Researcher: How can a small binder cover both a helix face and an exposed strand edge, where nonpolar side chains lie among lysines and backbone groups that need polar partners? That is the problem on this TonB C-terminal domain-containing protein from Acidiphilium.

Target sequence: MKRLLICLVALPLTAWAGQEDFIAPSAFPPLSDGVTAAVNKTEATLLKQAGVARVGFYQFTIDDKGKLAKIGVARSSGDATDDDEAIAAIEATPFDAAPAGKQTYHLIPIRFTAQETIYIPPAGSK

Starting minibinder: QNFPSWYIDDGRYVLEINEKDVDEIVEKYGKSFRKGIEKVGEDRWAMNEEDLDKALDFMMLKMLQ

Modelled complex:
Amino acid sequence: MKRLLICLVALPLTAWAGQEDFIAPSAFPPLSDGVTAAVNKTEATLLKQAGVARVGFYQFTIDDKGKLAKIGVARSSGDATDDDEAIAAIEATPFDAAPAGKQTYHLIPIRFTAQETIYIPPAGSK
Amino acid sequence: QNFPSWYIDDGRYVLEINEKDVDEIVEKYGKSFRKGIEKVGEDRWAMNEEDLDKALDFMMLKMLQ
């Protein structure tokens, strides 16, 4: 059984790993009108910066153990590969723990050029 | 640089911003904003959803400078 899963990596595990349990249903409510307006202004400003082709907005919560509890795309960059890369960068970030029994909510922009992803870790990262 | 973080505590939003940032938001939105929020810890300010939206809008604009 364990070797079957390894042996199937080339075929069924590859097909399964990309599709199973990787993406949870959205756990985030719609952004408020005020937050949406601020996101619109931020997006417009960042897209004017030289070399910036796309901007995505990503939301996540950190639990009281410093672990990523929920993560999602608040506004797609327009490129699924860029969005996946941004999510991976956030997942790799060490964070300070939220207060006991709480989760801190974060909403951040990430900029994409033709060559790179410009990720500035948010306040409360290590 | 980035949007400040917040969490929910006892039915209120607690925004993680420093006192200098609060002073700047109060300068923009007036004393009614200051009266509607409460310092609940170092760099932690409790507020309702309407005030949170104002504070986030300000902080996002500040990030663009």
């Amino acid at each position: 059984m364990k070797r079957l899963l390894i042996c199937l990596v080339a075929l069924p595990l590859t097909a399964w790993a990309g599709q199973e349990d990787f993406i949870a249903p959205s756990a985030f409510p719609p952004l408020s009108d005020g937050v949406t307006a601020a996101v619109n202004k931020t997006e417009a400003t960042l897209l004017k910066q030289a070399g910036v082709a796309r901007v995505g907005f990503y939301q996540f919560t950190i639990d009281d153990k410093g672990k990523l509890a929920k993560i999602g795309v608040a506004r797609s960059s327009g490129d699924a590969t860029d969005d996946d890369e941004a999510i991976a960068a956030i997942e790799a970030t060490p964070f300070d723990a939220a207060p006991a029994g709480k989760q801190t909510y974060h909403l951040i922009p990430i900029r994409f050029t033709a060559q790179e992803t410009i990720y500035i870790p948010p306040a409360g990262s290590k | 640089q980035n949007f400040p973080s917040w969490y929910i505590d006892d039915g209120r939003y607690v925004l993680e911003i420093n006192e200098k940032d609060v002073d700047e938001i109060v300068e923009k939105y007036g004393k009614s904003f200051r009266k509607g929020i409460e310092k609940v810890g170092e760099d932690r300010w409790a507020m309702n959803e309407e005030d949170l939206d104002k504070a986030l809008d300000f902080m996002m604009l500040k990030m663009l400078q």

Modeller: Every structure and outcome here reflects a computed view of the interface rather than a laboratory measurement. Initially, the binder's first strand pairs with target Tyr105, and its third helix lies along the target's helix. Each round is compared with the reference, the best design so far.

Researcher: What do Phe3Tyr, Glu16Phe and Leu56Phe do?

Modeller: Predicted affinity is much higher, and this becomes the reference. Loop residue 3 moves from target Val39 and Leu107 to Ile108, Pro109 and Pro122. Both new phenylalanines replace glancing contacts: Phe16, on the second strand, covers target Pro99 and Thr104, while helical Phe56 meets Val35, Ala38 and Leu107. Greater nonpolar burial probably helps, though no substitution is isolated.

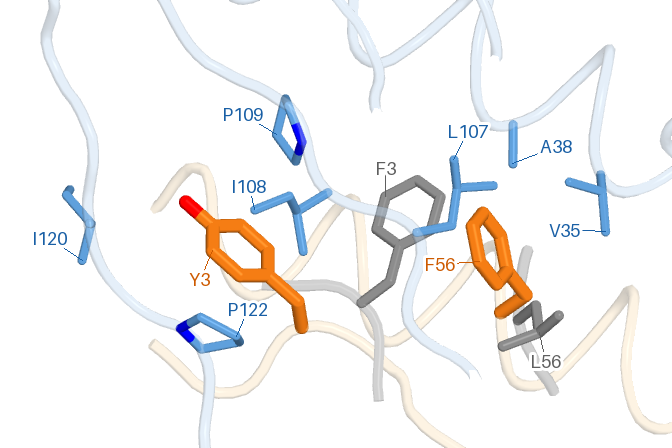
Phe3Tyr and Leu56Phe, old side chains gray and new orange, with target Val35, Leu107 and Pro109 in blue. The close-ups each come from a single predicted structure, whose polar contacts are dashed; the discussion ignores those that don't recur across predictions.

Researcher: And Pro4Leu, in the opening loop?

Modeller: It is predicted to be very damaging. Proline only grazes the target strand; leucine makes a backbone hydrogen bond with target Leu107, but the binder shifts and its Tyr3 leaves target Pro122. Proline's rigidity may matter more than that bond.

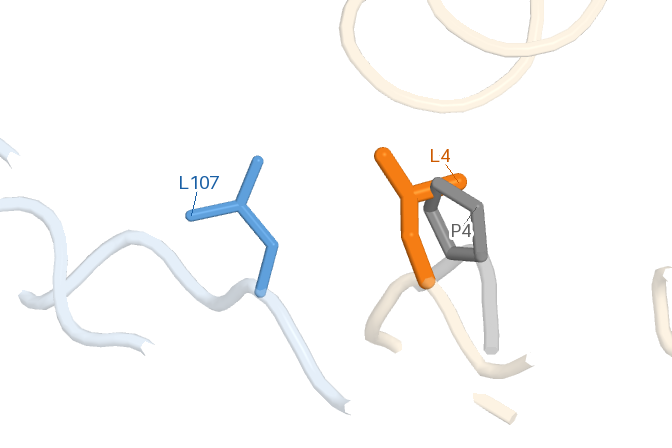
Pro4Leu beside target Leu107.

Researcher: What about Tyr3Gln?

Modeller: The variant is predicted to bind more weakly. Glutamine keeps target Ile108 and Pro122 but loses Pro109, suggesting that a ring covers this nonpolar patch better.

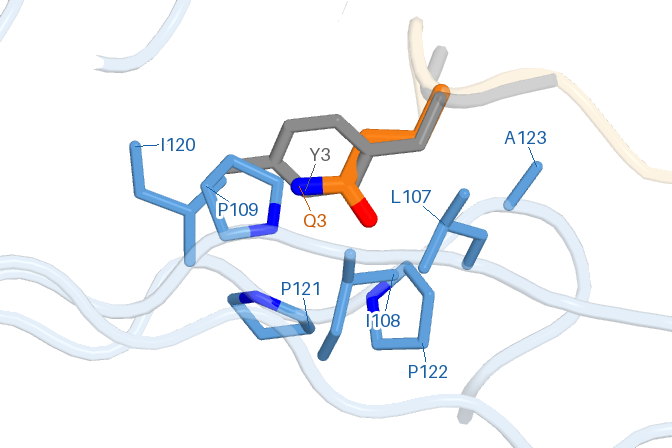
Tyr3Gln with target Ile108, Pro109 and Pro122.

Researcher: And Tyr7Gln, on the first strand?

Modeller: Predicted affinity is far lower. Tyrosine rests against target Pro99, Lys102 and Thr104, whereas the glutamine variant cannot be placed reliably. The broad aromatic face probably anchors this strand.

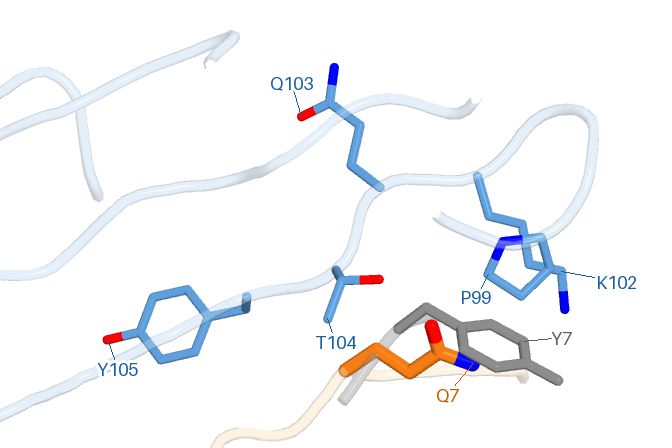
Tyr7Gln with target Pro99, Lys102 and Thr104.

Researcher: How do Pro4Leu, Asp9Glu and Lys35Arg fare together?

Modeller: This is expected to be a much weaker binder. Leu4 again bonds to the target backbone in a shifted pose, and Glu9 loses aspartate's salt bridge to target Lys102. Binder position 35 has no lasting contact either way. Pro4Leu alone could account for the decline.

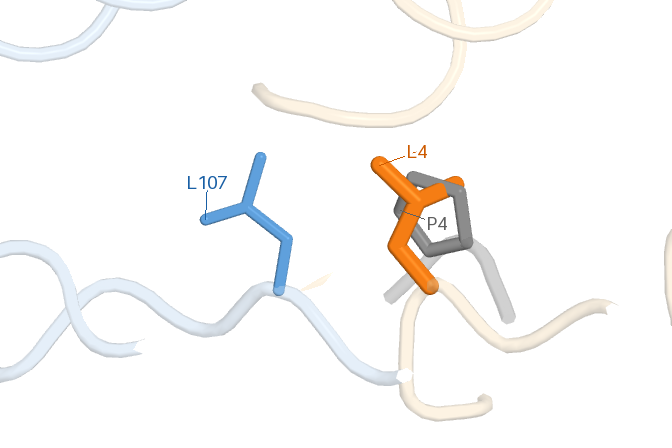
Pro4Leu, from this combination, near target Leu107.

Researcher: What of Tyr3Phe, Phe16Glu, Asp53Thr and Leu61Phe?

Modeller: Together they are predicted to be highly damaging. Phe3 keeps target Ile108 and Pro109, but Glu16 only brushes Pro99 and Thr104, Thr53 loses the hydrogen bond to target Ser32, and Phe61 finds no steady partner. Lost packing and lost polar contact may both contribute.

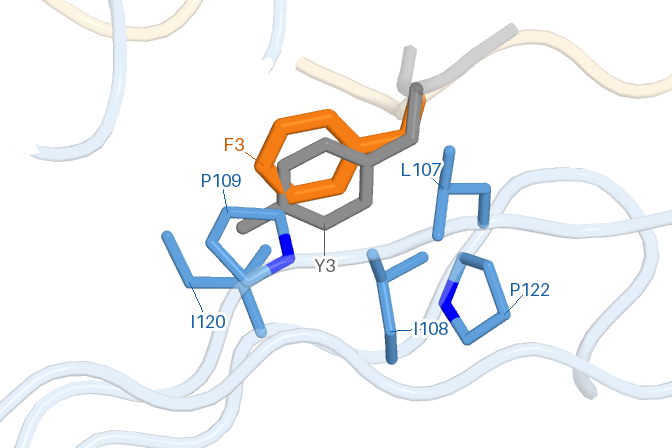
Tyr3Phe with target Ile108, Pro109 and Pro122.

Researcher: And Met60Thr, in the third helix?

Modeller: It is predicted to be advantageous and is carried forward. Methionine reaches target Thr42 and Pro109; the shorter threonine sits against Ala38 and Lys41. The binder resettles, with its Asn2 and Tyr3 hydrogen bonding to the backbones of target Ile120 and Ala38, respectively. That repositioning may explain the gain.

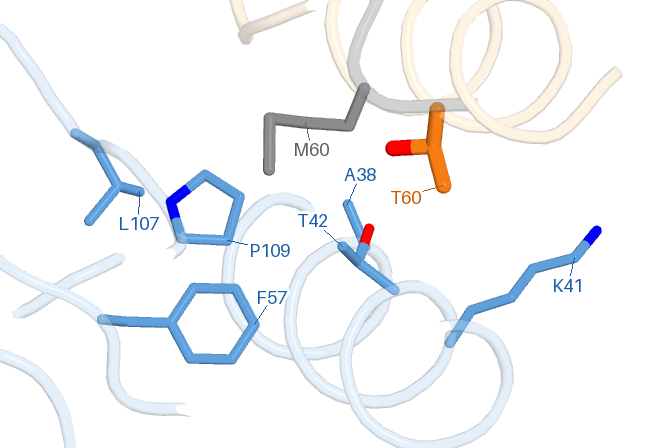
Met60Thr among target Ala38, Lys41, Thr42 and Pro109.

Researcher: What happens with Asp9Glu, Lys31Glu, Thr60Met and Leu61Ile?

Modeller: Predicted affinity is lower, so the reference stands. Glu9 keeps the salt bridge this time, Glu31 has no steady contact, and Ile61 leans on target Lys41. Met60 returns to target Thr42 and Pro109 while binder Asn2 loses its contacts, plausibly undoing the previous gain.

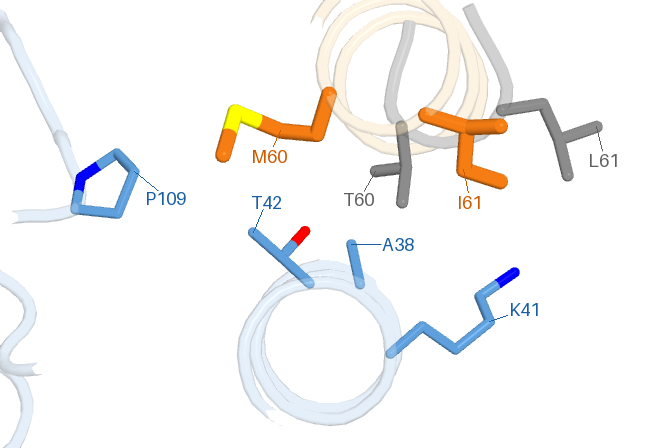
Thr60Met and Leu61Ile with target Lys41, Thr42 and Pro109.

Researcher: And Lys31Glu, Leu52Phe, Thr60Met and Leu61Lys?

Modeller: This variant is predicted to bind more tightly and becomes the reference. Phe52 reaches target Val35, where leucine has no steady contact. Positions 31 and 60 behave as in the previous round, and Lys61 brings a like charge near target Lys41. The added ring is a plausible cause, but it is never tested alone.

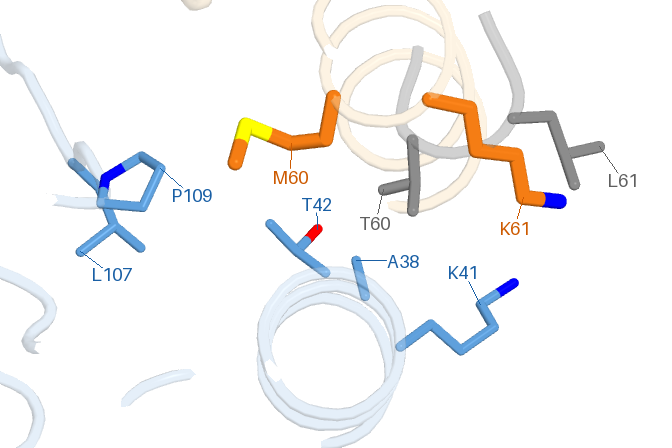
Thr60Met and Leu61Lys with target Lys41, Thr42 and Pro109.

Researcher: What about Ser5Met, Trp6Leu and Glu49Tyr?

Modeller: A far weaker binder is expected, with no dependable placement. In the reference, Ser5 touches target His106, Glu49 touches Ser32, and Trp6 covers Tyr105 and His106 while pairing with the target backbone. Losing that large ring may loosen the pairing, though the other substitutions could contribute.

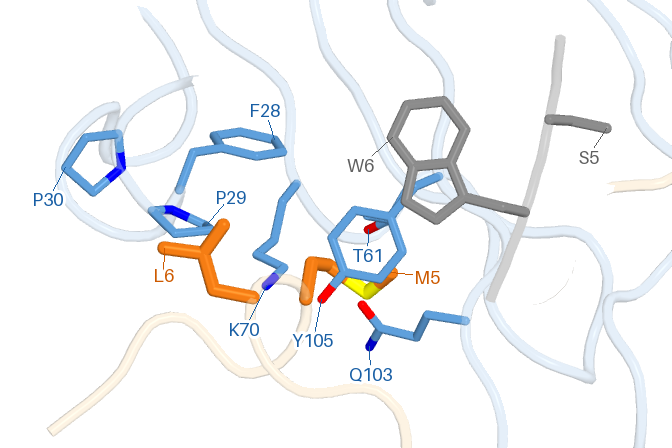
Trp6Leu and Ser5Met overlaid on the earlier pose, near target Phe28, Pro29 and Tyr105.

Researcher: And Trp6Tyr alone?

Modeller: It is predicted to be damaging. Tyrosine preserves the backbone bond and packing with target Tyr105 but loses His106. Tryptophan's larger ring system seems better able to span both.

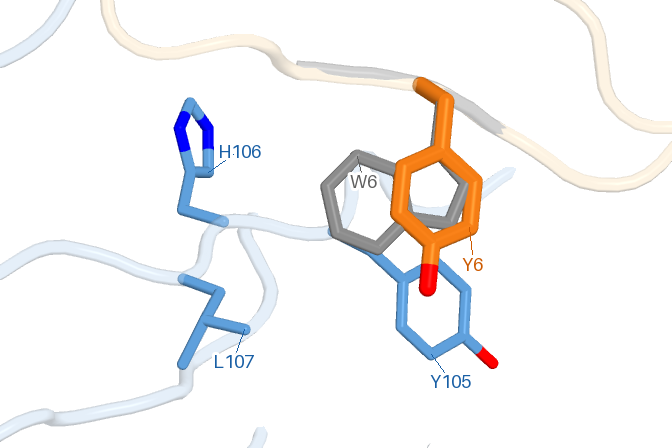
Trp6Tyr beside target Tyr105, His106 and Leu107.

Researcher: How about Tyr7Gln, Met60Arg and Lys61Arg?

Modeller: Predicted affinity falls sharply, and no reliable arrangement emerges. The ring against target Pro99 is gone, and arginines near target Lys41 might add repulsion. Tyr7Gln does similar damage alone, so their share is unknown.

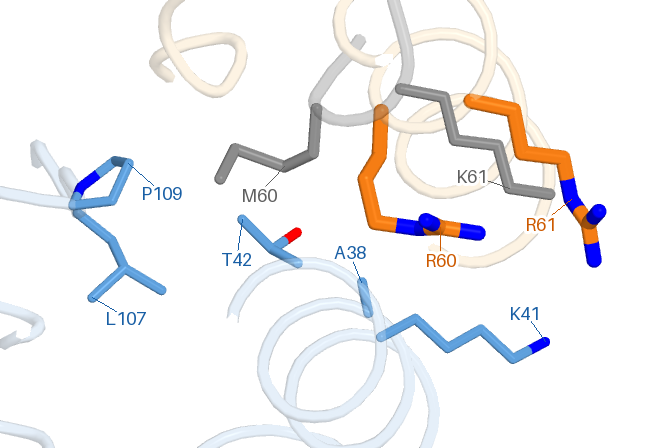
Met60Arg and Lys61Arg with target Lys41, Thr42 and Pro109.

Researcher: What do Phe52Ile, Phe56Ser, Asp57Ile and Leu64Pro do?

Modeller: The design is predicted to bind much more weakly. Both rings over target Val35 disappear, Ile57 cannot keep the salt bridge to target Lys41, and Pro64 gives up target Thr42, Thr45 and Leu46. Proline may also distort the binder's helix.

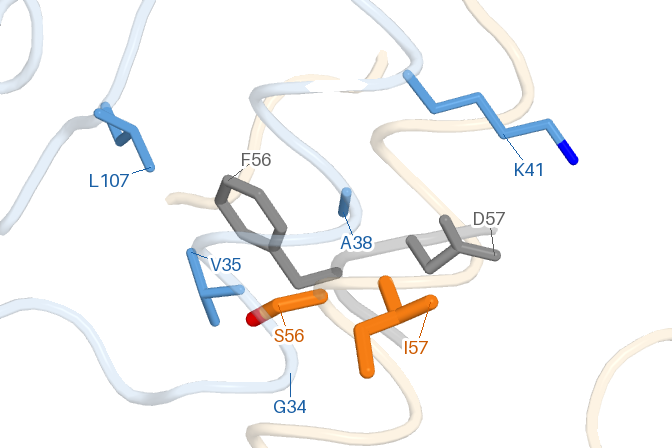
Asp57Ile and Phe56Ser with target Val35, Ala38 and Lys41.

Researcher: And Trp6Leu, Asp57Gln and Met60Phe?

Modeller: These are predicted to be severely damaging, leaving the pose uncertain. They remove the ring on target Tyr105, the charge facing Lys41 and the flexible chain beside Thr42. Both Trp6Leu variants lose their placement, which implicates that substitution without isolating it.

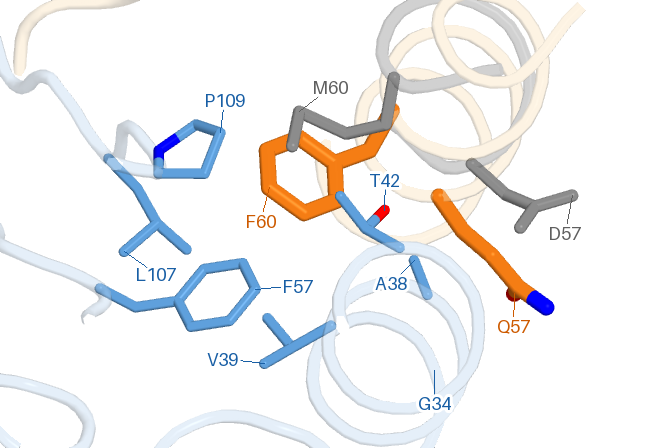
Met60Phe and Asp57Gln with target Ala38, Thr42 and Pro109.

Researcher: What of Tyr7Gly, Asp9Asn and Phe16Val?

Modeller: Expected affinity is much lower, and the complex cannot be modelled with confidence. Target Pro99 loses its aromatic partners, and neutral asparagine cannot form the salt bridge to target Lys102. Glycine may also destabilize the binder's strand.

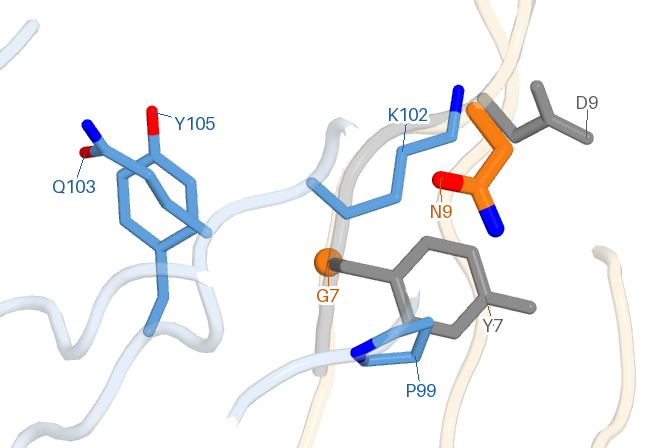
Tyr7Gly and Asp9Asn overlaid on the earlier pose, beside target Pro99 and Lys102.

Researcher: And Pro4Leu, Tyr7Glu and Asp57Asn?

Modeller: Much weaker binding is predicted. Leu4 regains its backbone bond, but Glu7 keeps only target Pro99, leaving Lys102 despite their opposite charges. Asn57 still touches target Ala38 but loses the salt bridge. Any of the three could contribute.

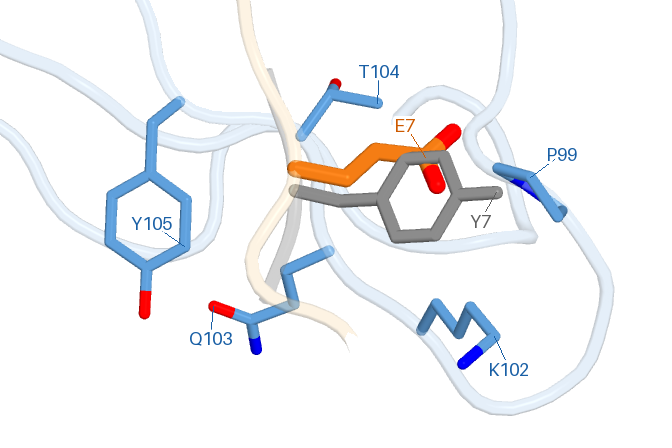
Tyr7Glu with target Pro99, Lys102 and Thr104.

Researcher: How do Ser5Ala, Ile8Val, Asp53Ser and Met60Ala fare?

Modeller: Predicted affinity is far lower. Ala5 and Val8 keep similar contacts, but Ser53 loses target Ser32 and Gly34, Ala60 leaves target Thr42 and Pro109, and the binder shifts. The shortened helix side chains seem the likelier cause.

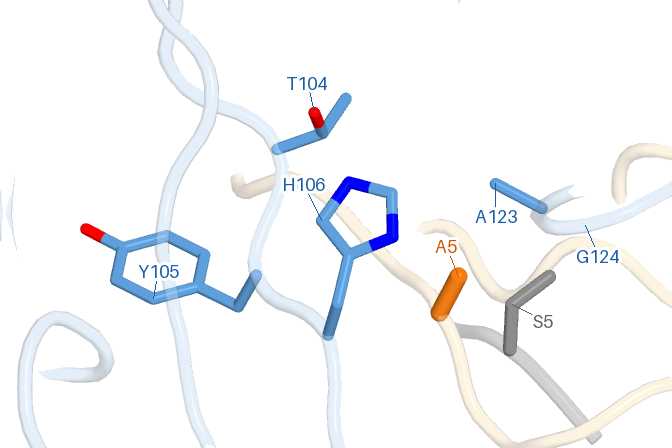
Ser5Ala with target Thr104, Tyr105 and His106.

Researcher: Which design comes out best overall?

Modeller: The reference from the ninth round, predicted to bind far more tightly than the start. It carries Phe3Tyr, Glu16Phe, Lys31Glu, Leu52Phe, Leu56Phe and Leu61Lys, and its interface is modelled with confidence.

Final sequence: QNYPSWYIDDGRYVLFINEKDVDEIVEKYGESFRKGIEKVGEDRWAMNEEDFDKAFDFMMKKMLQ

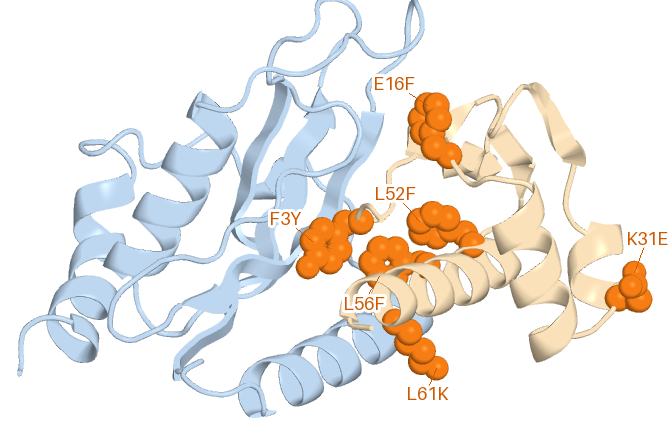
The final complex, target pale blue and binder pale orange, with side chains that differ from the start as orange spheres.

Researcher: So what does this target want from a binder?

Modeller: The predictions favor aromatic cover flanked by polar partners. On the binder's strands, that means Trp6 over target Tyr105 and His106, with Tyr7 and Phe16 against target Pro99. In the loop, they favor a ring at position 3 beside target Ile108 and Pro109, followed by proline. Single substitutions support positions 3, 4, 6 and 7 most directly.

Combined substitutions suggest that the binder's helix benefits from Phe52 and Phe56 over target Val35, and from Leu64 against the target helix. They also favor keeping binder Asp9, Asp53 and Asp57 opposite target Lys102, Ser32 and Lys41, respectively. Position 60 accommodates methionine, although threonine is preferred in the only direct comparison. The predictions argue against shrinking the interface rings, removing those acidic partners or putting leucine at position 4, even for an extra backbone hydrogen bond.